The target is GTP cyclohydrolase 1 from Streptococcus agalactiae serotype III, the enzyme that begins bacterial folate synthesis. The site comprises an exposed β-strand, the loop leading into it and the neighboring helices.

Target sequence: MPNQEKMEKAIYQFLEALGENPDREGLKDTPKRVAKMYIEMFSGLNQDPKEQFTAVFSENHEEVVIVKDIPFYSMCEHHLVPFYGKAHIAYLPNDGRVTGLSKLARAFEVASKRPQLQERLTAQVAQALEDALAPKGIFVMIEAEHMCMTMRGIKKPGSKTITTVARGLYKDDRYERQEILSLIQKG

Starting minibinder sequence: LLITVFINFDYDKGTYDVEVRAADDDDPKPTIKDKRTYKLPMESDDVLESKVFGLIQDIIDRN

Structure prediction before any mutation:
């Protein structure tokens, strides 16, 4: 669990190390505000994404399930600078095993609200879905901008990182993958 | 299989790069599979997306 007092002290010392005066009017409340913000931004740290699938149903459902355009913010573990964008989660049910669409978005949120790599986030969401539903196929795509790209001198607006994980049918069959990609593109 | 596509714009050079990497999703060491450089102006977002999705498809099929 996060320790707010310890975070505040660390941030105060960070400001000192920068050569700032943490006691100046504009910064005196900054350690408290930053600690509170990071506790919120890392609220998924001690939660398990697969445990968000609390309702699994058996339906006569053999069509792909997709939730697209899930908005998210996460923190790149290299520099603790945000990356953000949207996620698309698709699976083909096995034995009619499905979950609520809000549970997919919630599992993604839990995985994203921690120090992350976009690649790991993509893989962890796919694995959580595999563990919960054992689908015939999984396709997870994340499209994101990384703020460290714009802070490192030359600004690169529009630069983007796309990650995908494909399993089962969606790894093995190009035509089935194309159907998923077409659905993602339809807006 | 994990595919990562970096799309990086360089407005000073008037170009953008598309770099594709792949790794098994149980092995976190991706390797570069393709890298291309294009001139600006960029085609529409839809055309670029279709191009990138085509590259993703091709890499999955090869691995």
């Amino acid at each position: 669990m996060p320790n707010q007092e310890k975070m505040e002290k660390a941030i105060y010392q960070f400001l000192e190390a920068l050569g700032e005066n943490p006691d100046r009017e504009g910064l005196k409340d900054t350690p408290k505000r930053v600690a509170k913000m990071y506790i919120e931004m890392f609220s998924g740290l001690n939660q398990d994404p697969k445990e968000q699938f609390t309702a699994v149903f058996s339906e006569n459902h053999e069509e792909v399930v997709i939730v697209k355009d899930i908005p998210f913010y996460s923190m790149c573990e290299h520099h603790l600078v945000p990356f953000y964008g949207k996620a698309h989660i698709a699976y083909l049910p096995n034995d009619g095993r499905v979950t609520g669409l809000s549970k997919l978005a919630r599992a993604f949120e839990v995985a994203s609200k921690r120090p992350q790599l976009q690649e790991r986030l993509t893989a962890q969401v796919a694995q959580a879905l595999e563990d919960a539903l054992a689908p015939k196929g999984i396709f997870v795509m994340i499209e994101a901008e990384h703020m460290c790209m714009t802070m490192r001198g030359i600004k690169k607006p529009g630069s983007k990182t796309i990650t995908t994980v494909a399993r089962g049918l969606y790894k093995d069959d190009r035509y089935e993958r194309q159907e998923i990609l077409s659905l993602i593109q339809k807006g | 299989l994990l595919i990562t596509v970096f799309i990086n714009f360089d407005y000073d050079k008037g170009t953008y790069d598309v770099e594709v990497r792949a790794a098994d999703d149980d092995d976190p060491k991706p390797t570069i599979k393709d890298k291309r450089t294009y001139k600006l102006p960029m085609e529409s977002d839809d055309v670029l997306e279709s191009k990138v999705f085509g590259l993703i498809q091709d890499i999955i099929d090869r691995n």

All structures and binding outcomes here are a computer model's predictions, not measurements. The binder has 63 residues, and every residue numbered above that belongs to the target. Its first strand pairs with the target strand, with backbone hydrogen bonds joining I3, V5 and I7 to T164, I162 and K160. Its helix rests against target residues from K171 to Q185. Each trial modifies the template, meaning the best design so far.

Trial 1 combines T4Y in the binder strand with I56H in the helix. In the template, T4 lies against T163 and I56 against T164. The pair brings a large predicted loss and is dropped. The variant cannot be placed reliably on the target, so its contacts are unknown. Either larger ring might crowd the paired strands, but their effects are not separated.

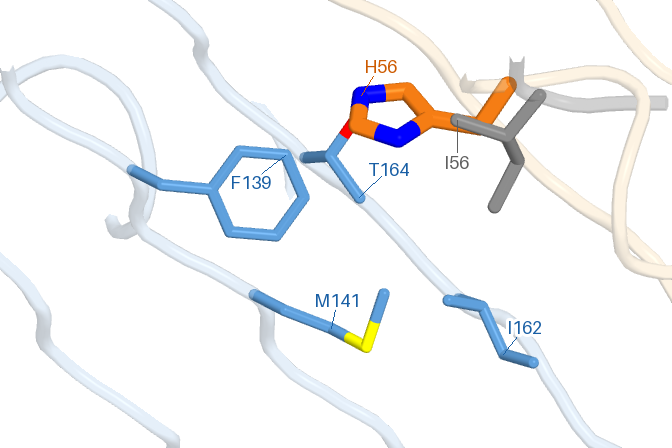
I56H, with the variant laid onto the template's pose, shows the old side chain in gray, the new in orange and target F139, M141, I162 and T164 in blue. Dashes in these pictures mark polar contacts in a single prediction; a bond that most other predictions lack is treated as absent in the text.

Trial 2 makes T4N alone, again changing the residue that touches T163. This is expected to hurt greatly, and again no dependable binding arrangement emerges. Threonine is β-branched and favors strands, whereas asparagine does not, so the substitution may unsettle the pairing edge. T4 stays.

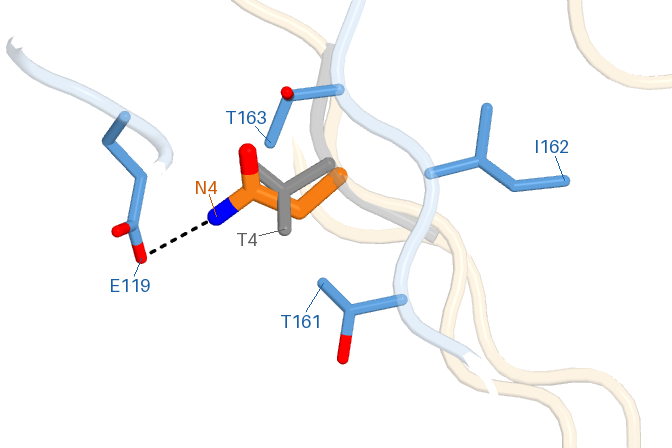
T4N is shown with target E119, T161, I162 and T163.

In trial 3, L2D replaces a strand leucine that nestles against E119, T122 and V165. The predicted loss is large, and L2 is retained. The model finds no convincing placement for the variant. Aspartate probably both removes nonpolar contact and brings a negative charge close to E119.

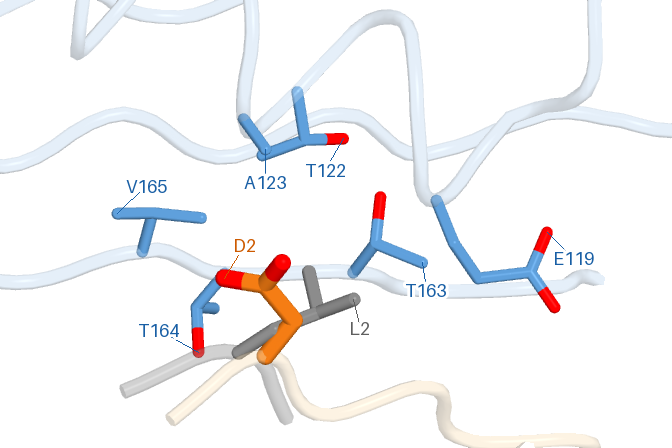
L2D is shown with target E119, T122, A123, T163, T164 and V165.

Trial 4 shortens a helix side chain with Q57N. The glutamine touches R174, R177 and L181, and hydrogen-bonds to R177, Q178 and the backbone of R174. The result is a predicted gain, and the variant becomes the template. N57 keeps the bonds to R177 and Q178 but gives up the bond to R174 and the packing against R177. Elsewhere, binder N8 gains a hydrogen bond to K155, while Y11 stops packing against P157. These mixed changes do not clearly explain the gain.

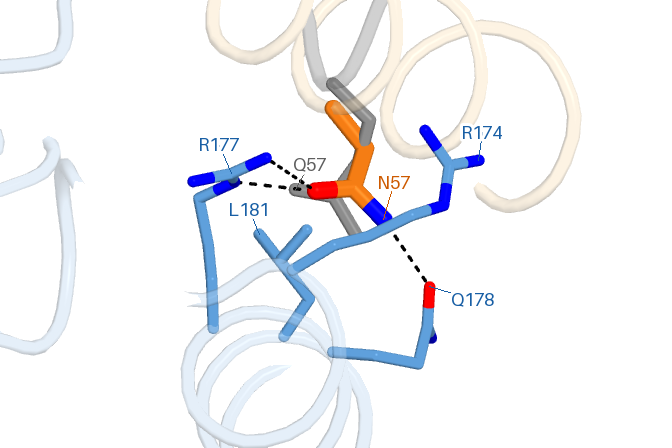
Q57N is shown with target R174, R177, Q178 and L181.

Trial 5 tests F53W, enlarging a helix residue seated among M141, L181, I184 and Q185. The substitution is expected to hurt and is not kept. Tryptophan reaches only M141 and L181, and the binder also loses the I56 contact with T164 and the N57 bond to Q178. The indole may be too bulky for this largely nonpolar patch, shifting the helix.

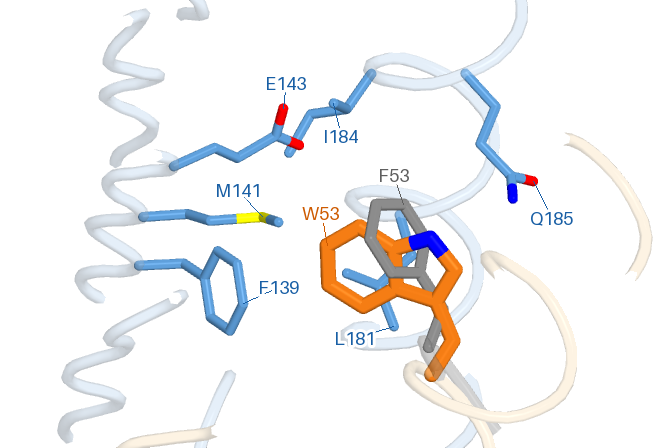
F53W is shown with target F139, M141, E143, L181, I184 and Q185.

Trial 6 introduces F9P near the end of the binder strand, where phenylalanine lies against the target loop at G158 and S159 and makes a backbone hydrogen bond to S159. A large predicted gain follows, and P9 joins N57 in the template. Proline touches the same loop residues without that bond. Binder N8 switches its hydrogen bond from K155 to S159, D25 gains contact with V165, and I56 leaves T164. Proline's restricted backbone may hold the strand end in a shape that suits the loop.

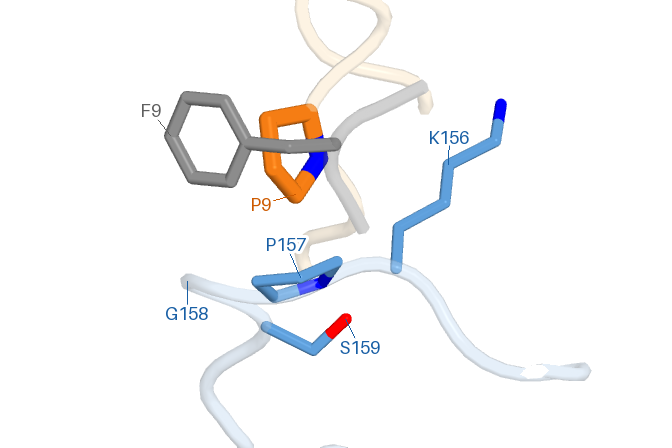
F9P is shown with target K156, P157, G158 and S159.

Trial 7 pairs L1D with N57Q. In this template, L1 makes a backbone hydrogen bond with A166 and leans on K171, while N57 touches R174 and bonds to R177. Together they give a predicted loss, so the template stands. Q57 adds contacts with Q178 and L181. D1 loses both interactions of the leucine and forms a salt bridge with R167, as binder D25 loses its own bridge to R167 and its contact with V165. The new aspartate may compete with D25 while fraying the start of the strand.

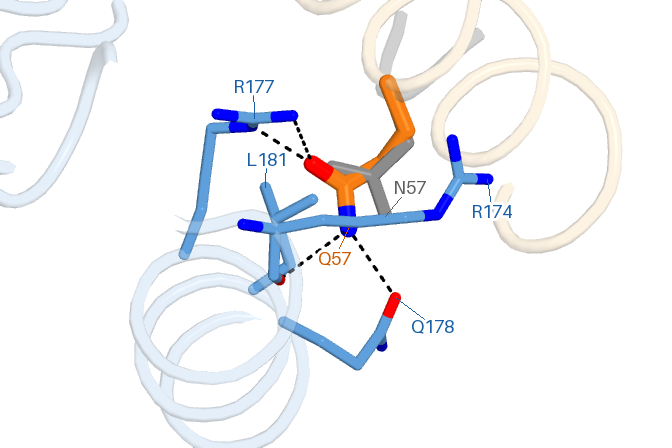
N57Q, made alongside L1D, is shown with target R174, R177, Q178 and L181.

Trial 8 applies N57Q by itself to the asparagine beside R174 and R177. Predicted binding is essentially unchanged, and N57 stays. Glutamine again reaches Q178, L181 and the R174 backbone, without evident benefit. This points to L1D as the cause of the preceding loss. It also suggests that asparagine's earlier advantage depends on context, since it is no longer apparent with P9 present.

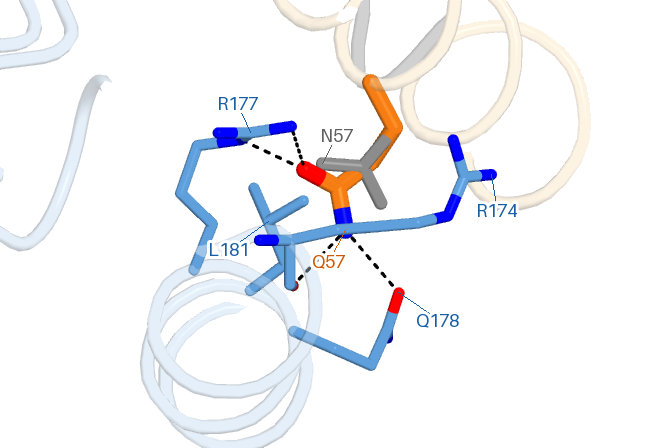
N57Q alone is shown with target R174, R177, Q178 and L181.

In trial 9, L2G removes the side chain that covers E119 and V165. This is expected to hurt severely and is discarded. Glycine only grazes T164 and V165; binder L1 loses K171, and D25 loses V165 and R167. Since glycine and aspartate both fare poorly, charge alone is an unlikely explanation, and position 2 appears to need nonpolar bulk.

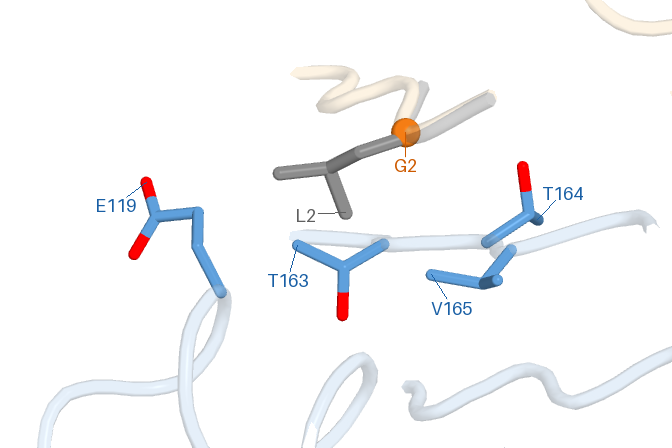
L2G is shown with target E119, T163, T164 and V165.

Trial 10 places I60T near the end of the helix, where isoleucine contacts K171 and R177. The prediction hardly moves, and the template is kept. Threonine retains only R177, while binder I7, N8 and I56 pick up contacts with I162, K155 and T164, respectively. Either the lost K171 contact matters little or these additions offset it.

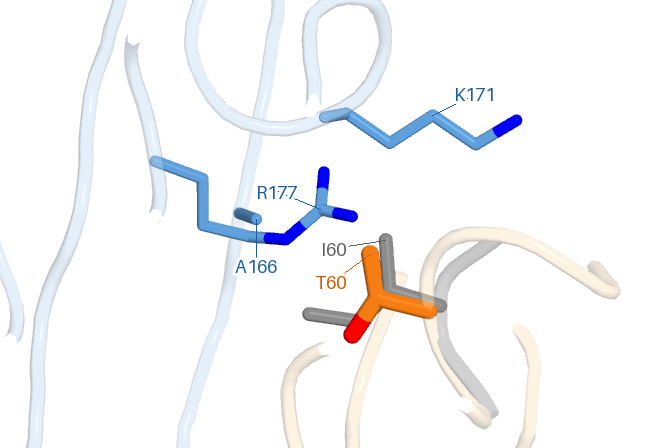
I60T is shown with target A166, K171 and R177.

Trial 11 makes D10A at a strand position that only brushes K156. No appreciable change in binding is predicted, so D10 remains. Alanine has no persistent target contact, although binder T4 now touches E119. Position 10 probably lies outside the working interface.

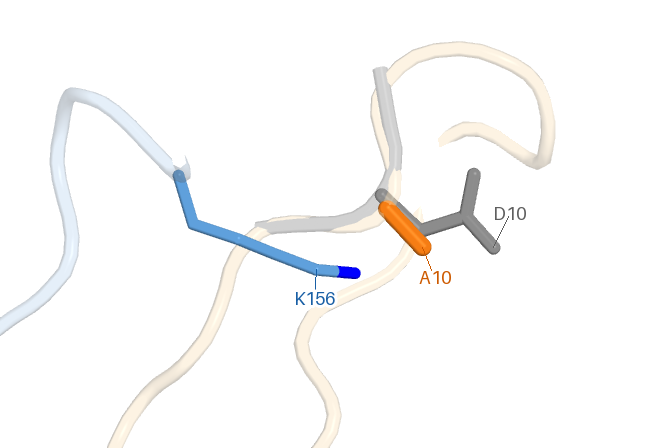
D10A is shown with target K156.

Trial 12 combines L2M and F6D, at strand residues that rest on E119 and V165 and on T161, respectively. The pair is predicted to be neutral and is not adopted. Methionine keeps the leucine's partners and extends to T122, A123 and T163. D6 hydrogen-bonds to T161, and binder R21 forms a salt bridge with E119. This fits a need for nonpolar bulk at position 2, although opposing effects of the two substitutions could be cancelling.

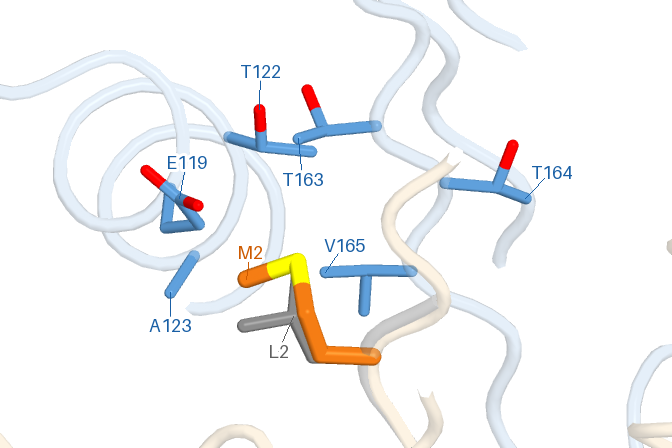
L2M is shown with target E119, T122, A123, T163, T164 and V165.

Trial 13 joins N8H to I60Y. N8 hydrogen-bonds to S159, and I60 sits against K171 and R177. The combination is expected neither to help nor to hurt, leaving the template as it is. Histidine preserves the S159 bond and touches K156. Tyrosine gives up K171, keeps R177, and packs against and hydrogen-bonds to T164 and A166. The cost of burying polar groups may offset these added bonds.

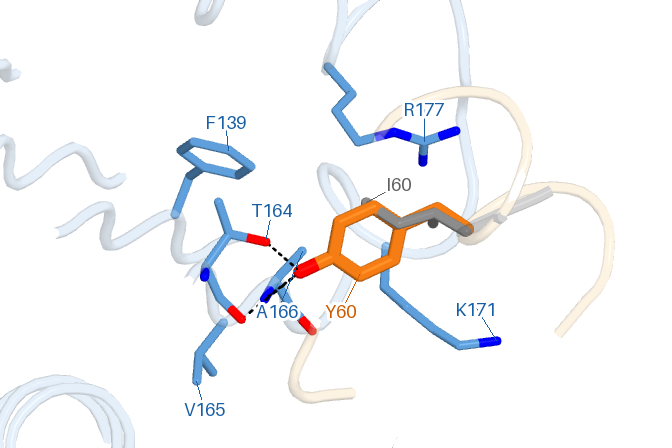
I60Y is shown with target F139, T164, V165, A166, K171 and R177.

Trial 14 makes I3V and D26R. I3 pairs through its backbone with T164, while D26, in a binder loop, has no lasting target contact. The pair is expected to help, and both substitutions enter the template. V3 keeps the backbone pairing, and I56 regains T164. R26 forms a salt bridge with E130 and lies against R167 despite their like charges. The new bridge is a plausible contributor, but neither substitution is tested alone.

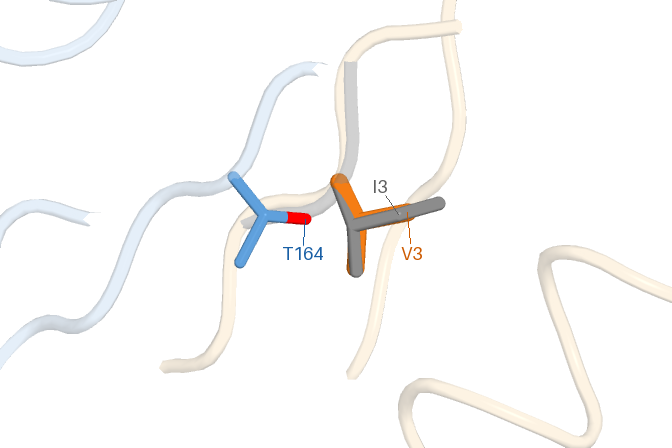
I3V is shown with target T164.

Trial 15 uses I60V to trim the side chain touching K171 and R177. Predicted binding stays level, and I60 is retained. Valine reaches both partners, suggesting that isoleucine's extra carbon contributes little.

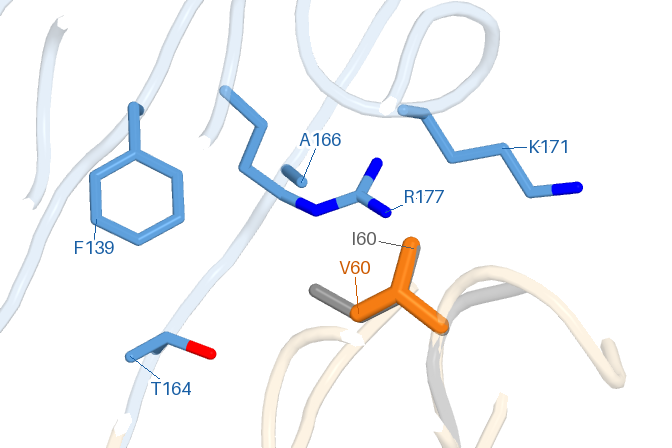
I60V is shown with target F139, T164, A166, K171 and R177.

The best design overall is that of trial 14. It carries I3V, F9P, D26R and Q57N, has a confidently modelled interface and represents a large predicted gain over the start.

Final sequence: LLVTVFINPDYDKGTYDVEVRAADDRDPKPTIKDKRTYKLPMESDDVLESKVFGLINDIIDRN

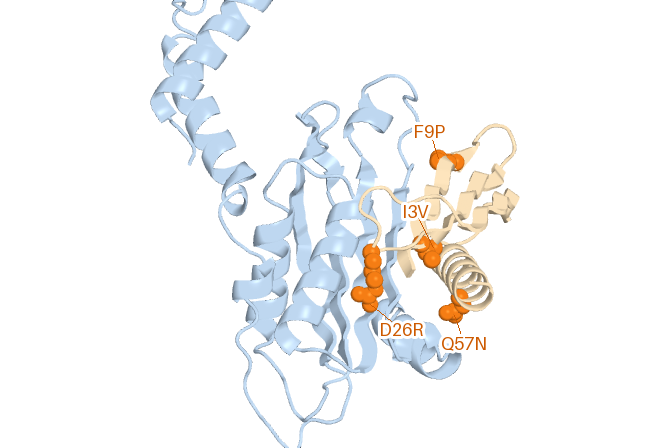
The final complex shows the target in pale blue and the binder in pale orange, with the side chains of I3V, F9P, D26R and Q57N as orange spheres.

Against this target, the predictions favor a binder strand whose backbone pairs at positions 1, 3, 5 and 7 with A166, T164, I162 and K160. That strand does best with a sizeable nonpolar side chain at position 2, threonine at 4 and proline at 9 beside the target loop. On the helix, they favor phenylalanine at 53 against M141, L181 and I184, and accept either asparagine or glutamine at 57 once P9 is present. The best design also matches charges, with D58 and D61 facing R174, D61 also facing R177, D25 facing R167 and R26 facing E130, although R26 is assessed only together with V3. Positions 10 and 60 appear tolerant. The predictions disfavor aspartate at 1 or 2, glycine at 2, asparagine at 4, tryptophan at 53, and tyrosine at 4 combined with histidine at 56.